# Nanobody variants against a Bacteroidota FMN-binding domain-containing protein

Target, an FMN-binding domain-containing protein from a Bacteroidota bacterium: MKKGVGIFVFCIISINCLAQYDMNFAPKQLTKEIKNTYQCEHAVLIRLNDSLVLDSLHERYYKIGHCQQHTGYVFIGRVKTCRAGVCSLPDKFSNEGYEYFDYFILFDSTATVRAVKIFNYEASHGHEITVKKWLNQFIGFDASYELVVGKNVDAISGATISVHSITYDISLRTSILKQYISGLFQTKQISNLYEQQ

Starting nanobody, numbered sequentially along the chain: QVQLQESGGGLVQAGGSLRLSCAASGRTSELTNAGWFRQAPGKEREFVAAIRWKDGSTNYADSVKGRFTISRDNAKNTVYLQMNSLKPEDTAVYYCAANLTRGTILIFDYWGQGTQVTVSS

All structures and binding effects here come from computation, with nothing measured at the bench.

## Position 107 and its CDR3 neighbors

The first variant makes the change I107Y in the nanobody's CDR3, where Ile107 rests against target Ala26, Leu45 and Tyr62. Relative to the starting design, the predicted effect is negative. Tyr107 keeps those partners and hydrogen-bonds to the backbone of target Phe25, and binder Leu106 gains a backbone bond to target Ala43. However, binder Phe37 and Phe47 leave target Val44, and binder Thr104 loses its hydrogen bond to target Thr31. The larger ring may shift the nanobody's seating.

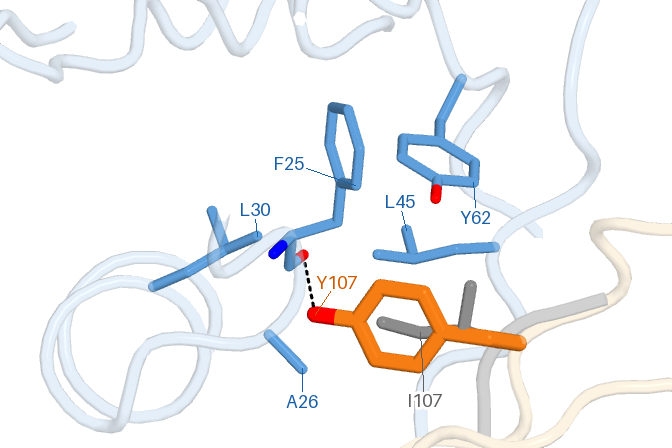
I107Y near target Phe25, Ala26, Leu45 and Tyr62, with the old side chain gray, the new one orange and target residues blue. Dashes in these pictures mark polar contacts in a single prediction; the discussion ignores those that don't recur across predictions.

The starting design, still the running best, next receives I107L and F108V. Binder Phe108 touches target Val44 and forms backbone hydrogen bonds with target Leu45 and Arg47. The predicted effect is strongly negative. No reliable bound arrangement emerges, and the two changes cannot be separated here.

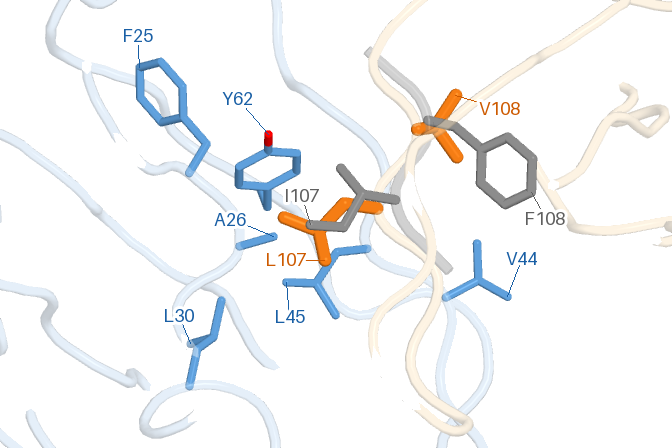
I107L and F108V beside target Ala26, Val44, Leu45 and Tyr62.

I105L is paired with I107P, altering both isoleucines that lean on target Leu45. Again the predicted effect is large and negative, and the docking is uncertain. Proline lacks a backbone NH and may distort the stretch of CDR3 that pairs with the target's strand.

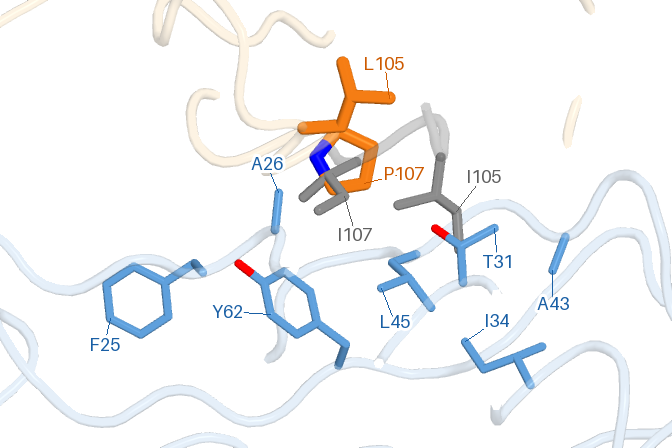
I105L and I107P, overlaid on the earlier design's pose, near target Ala26, Thr31, Leu45 and Tyr62.

L106F comes with I107D. Binder Leu106 contacts target Val44 and bonds backbone to backbone with target Leu45. This pair has a sharply negative predicted effect and leaves the complex poorly defined. A charge in Ile107's largely nonpolar site is a plausible cause, though the bulkier Phe106 could contribute.

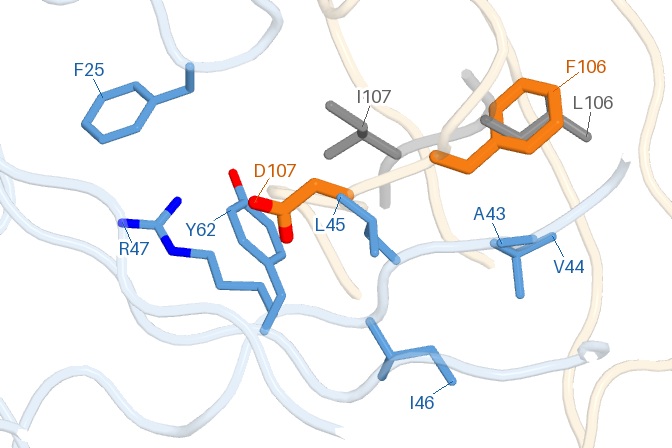
L106F and I107D, overlaid on the earlier design's pose, near target Val44, Leu45 and Tyr62.

I107L is now tested alone, rearranging the side chain that meets target Ala26, Leu45 and Tyr62. Even this conservative change has a strongly negative predicted effect, with no trustworthy placement on the target. Hydrophobicity alone seems insufficient: isoleucine's branching near the backbone favors an extended strand and may also supply the shape this site needs.

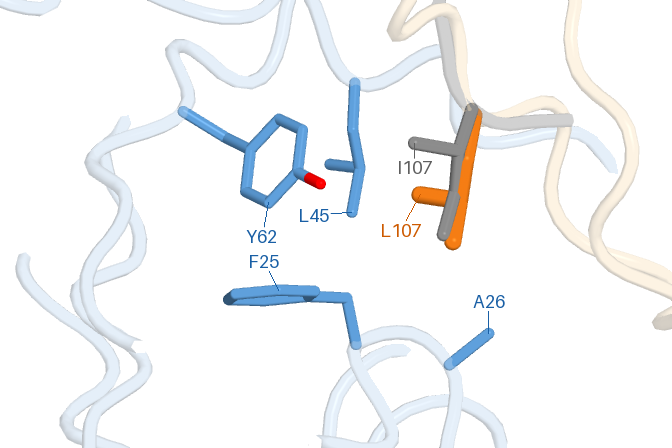
I107L with target Phe25, Ala26, Leu45 and Tyr62.

## CDR2

D55S replaces a CDR2 aspartate that makes no lasting contact with the target. The predicted effect is positive, and this variant becomes the running best. Ser55 also stays clear of the target, so the contacts do not explain the gain.

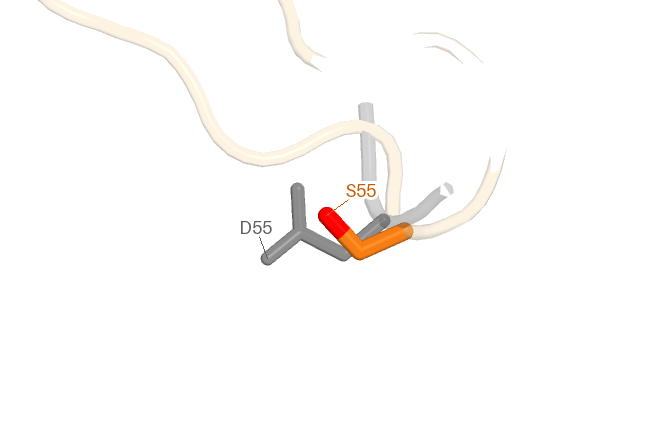
D55S, with no target residue close enough to draw.

## Along CDR3

With Ser55 carried forward, L106G and F108Y alter the two CDR3 residues that touch target Val44 and pair with the target's backbone. The result is a large negative predicted effect, and the binding mode cannot be assigned. Glycine removes a nonpolar side chain and loosens the backbone, while tyrosine adds a hydroxyl, so either could be responsible.

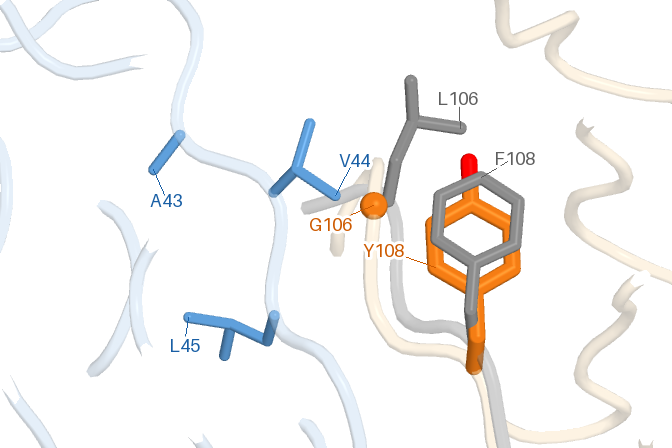
L106G and F108Y beside target Ala43, Val44 and Leu45.

G103P and T104I fall earlier in the loop, where binder Gly103 grazes target Ala26 and binder Thr104 hydrogen-bonds to target Thr31. Their predicted effect is strongly negative, and the model finds no convincing complex. Proline may forbid a turn that glycine allows, and isoleucine cannot make threonine's side-chain hydrogen bond.

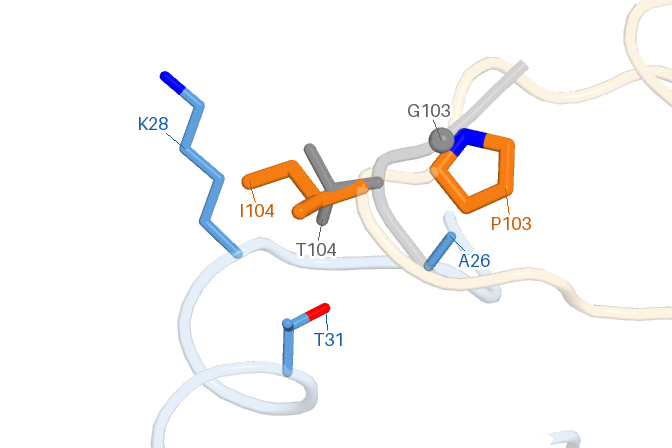
G103P and T104I near target Ala26, Lys28 and Thr31.

G103K is combined with D109E. Binder Asp109 lies against target Arg47, forms a salt bridge with target Arg60 and hydrogen-bonds to target Tyr62. The predicted effect is heavily negative, again without a dependable pose. Both variants that replace Gly103 fare this way, which suggests a need for glycine, although neither isolates it.

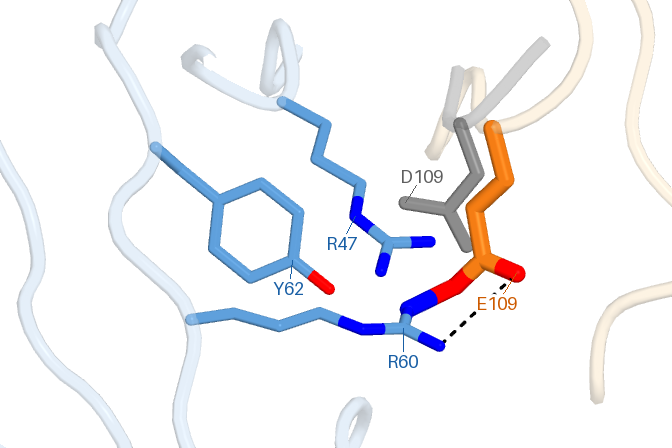
D109E with target Arg47, Arg60 and Tyr62.

## CDR3 at the target's helix and arginines

I105L alone changes a binder residue whose contact is with target Leu45. Its predicted effect is negative. Leu105 keeps that contact and reaches Leu30 and Thr31 in the target's helix, while binder Thr101 meets target Ala26. These added contacts do not account for the decline.

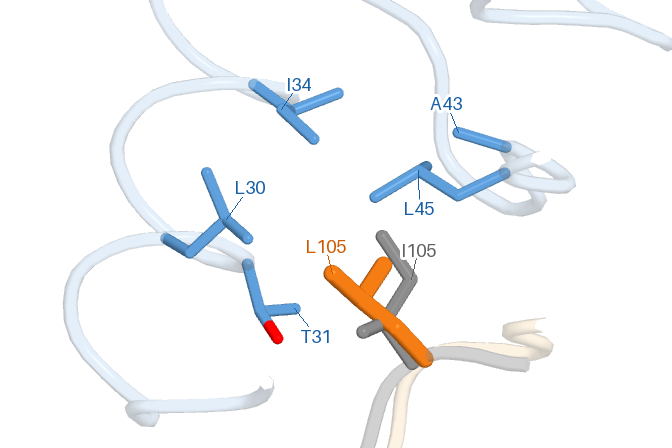
I105L among target Leu30, Thr31, Ile34 and Leu45.

The next variant joins I105L to D109E, changing both the isoleucine beside target Leu45 and the aspartate bridged to target Arg60. Together they have a positive predicted effect, and both enter the running best. Glu109 gives up the bond to target Tyr62 but forms salt bridges with target Arg47 and Arg60, probably through its longer reach. Leu105 touches target Ala26, Leu30, Thr31 and Leu45. Binder Thr101 now contacts target Phe25 and hydrogen-bonds to target Arg60, while binder Thr104 releases target Thr31 and binder Ile107 leaves target Ala26. Only D109E distinguishes this variant from the previous one, so glutamate is favored when Leu105 is present.

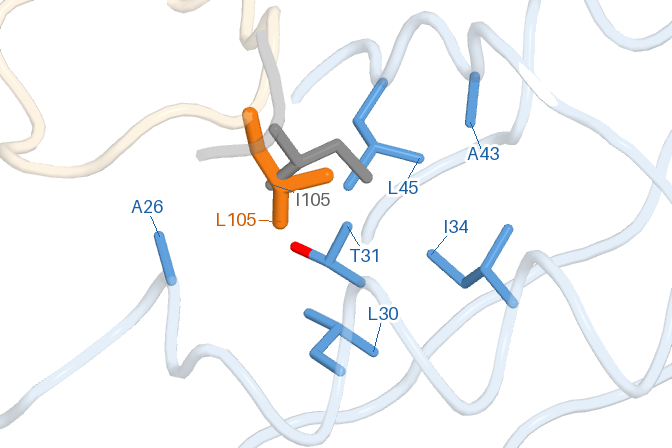
I105L among target Ala26, Leu30, Thr31 and Leu45.

T101G removes the side chain at target Phe25 and Arg60, and L105I reverts the leucine spanning the target's helix and strand. The predicted effect is negative, and large. Gly101 disengages, and Ile105 retains target Ala26 and Leu45 but misses the helix. Binder Ile107 regains target Ala26 and Glu109 bonds to target Tyr62, apparently without compensating. Either change could drive the loss.

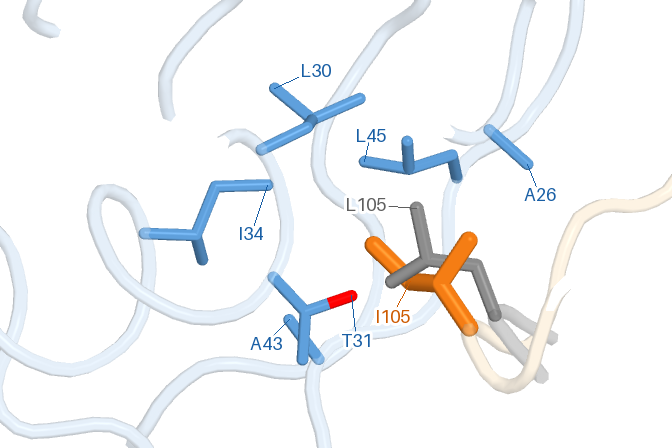
L105I with target Ala26, Leu30, Thr31 and Leu45.

N99S changes a CDR3 residue with no persistent target partner, while E109D shortens the acid bridging target Arg47 and Arg60. Here the predicted effect is negative. Ser99 stays off the target. Asp109 recovers the bond to target Tyr62 but loses the Arg47 salt bridge, binder Thr101 loses its contacts, and target Ala26 trades binder Leu105 for Ile107. This fits a preference for glutamate alongside Leu105, though Ser99's share is unknown.

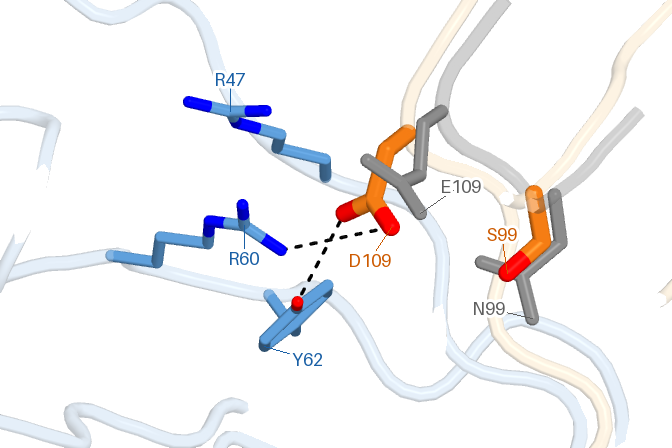
E109D and N99S, with target Arg47, Arg60 and Tyr62.

## Across the CDR loops

R102N and L106S replace an arginine that brushes target Ala26 and the leucine against target Val44. A strongly negative predicted effect follows, with the nanobody's position unresolved. Serine plausibly leaves the valine poorly covered, but Asn102 may also matter.

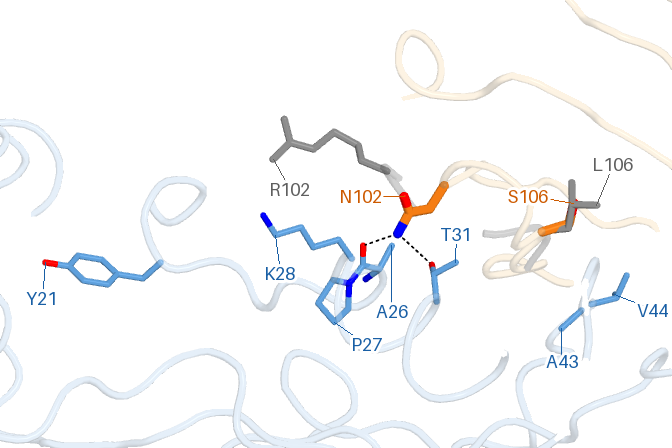
R102N and L106S near target Ala26, Lys28, Ala43 and Val44.

R27I, at a CDR1 position with no stable target contact, accompanies I107Y, where isoleucine now touches target Leu45 and Tyr62. The predicted effect is steeply negative. Ile27 remains unengaged, and Tyr107 adds contacts with target Phe25 and Ala26, including the Phe25 backbone bond. Hydrogen bonds return from binder Thr104 to target Thr31 and from Glu109 to target Tyr62, but binder Thr101 loses its partners and Leu105 leaves target Ala26. The ring may displace its neighbors, although R27I is not tested separately.

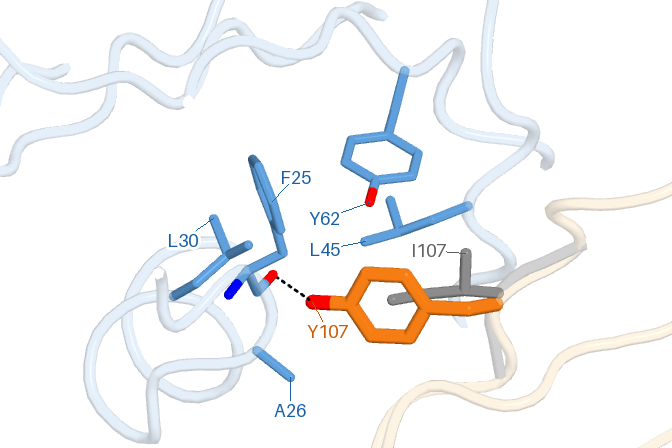
I107Y near target Phe25, Ala26, Leu45 and Tyr62.

N59L alters a CDR2 residue at the edge of target His42, and L106M changes the leucine covering target Val44. The predicted effect is essentially neutral, so the running best stands. Leu59 settles against target His42, and Met106 preserves the backbone bond to target Leu45, but both Met106 and binder Phe37 lack the Val44 contact. Gains and losses may cancel.

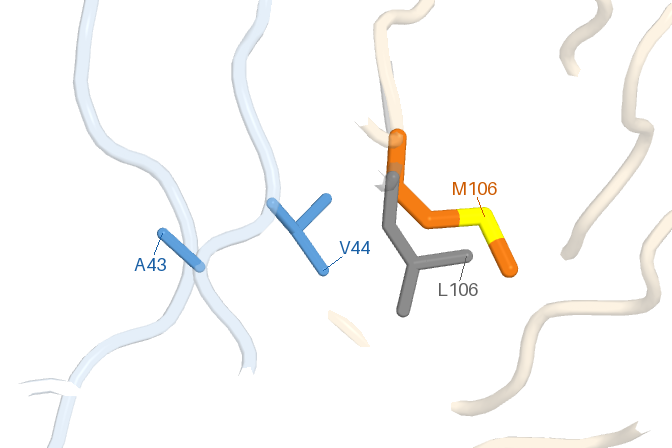
L106M beside target Ala43 and Val44.

N99S is paired with T104D, at two CDR3 positions that lack a consistent target contact in the running best. This combination has a positive predicted effect and is kept. Neither new residue engages the target steadily, so the contacts offer no explanation, and neither change can be credited alone.

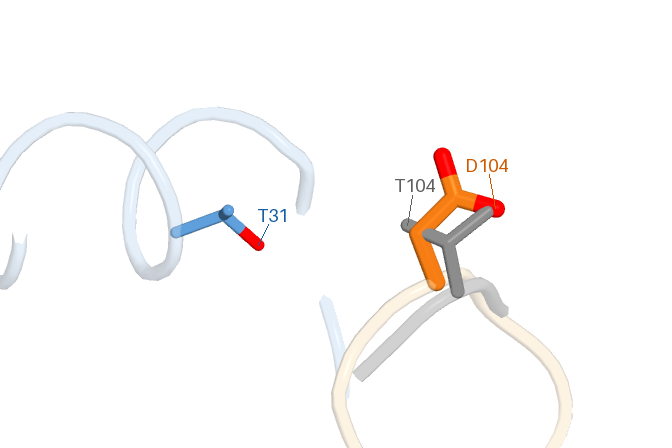
T104D near target Thr31.

## The whole interface

The best design overall carries D55S, N99S, T104D, I105L and D109E. Its interface is modelled with confidence, and its predicted effect relative to the start is strongly positive.

Final nanobody: QVQLQESGGGLVQAGGSLRLSCAASGRTSELTNAGWFRQAPGKEREFVAAIRWKSGSTNYADSVKGRFTISRDNAKNTVYLQMNSLKPEDTAVYYCAASLTRGDLLIFEYWGQGTQVTVSS

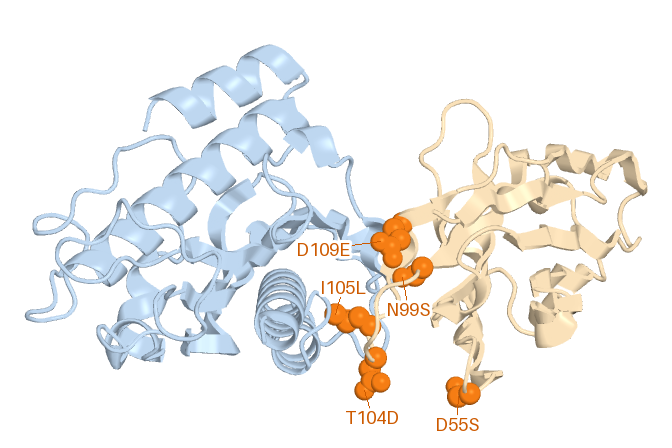
The final complex, with the target pale blue, the nanobody pale orange and side chains that differ from the start as orange spheres.

The predictions favor a CDR3 that pairs with the target's strand, with binder Leu106 and Phe108 bonding to the backbone of target Leu45 and Arg47 and covering target Val44. Position 106 appears to need a sizeable nonpolar side chain, with methionine tolerated alongside N59L. Between them, position 107 favors isoleucine against target Leu45 and Tyr62. The nanobody's framework completes the surface: Phe37, Phe47 and Trp111 cover target Val44, Ile46 and His66, and Glu44 forms a salt bridge with target Lys63.

Leu105 and Glu109 are favored as a pair, the leucine reaching the target's helix and the long acid bridging target Arg47 and Arg60, with binder Thr101 meeting target Phe25 and Arg60. Ser55, and Ser99 together with Asp104, are favored for reasons the contacts do not show.

The predictions argue against replacing Ile107, even with leucine, and against Leu105 without Glu109. On evidence from paired changes only, they also discourage replacing Gly103 or Phe108, putting glycine at 101, or putting glycine, serine or phenylalanine at 106.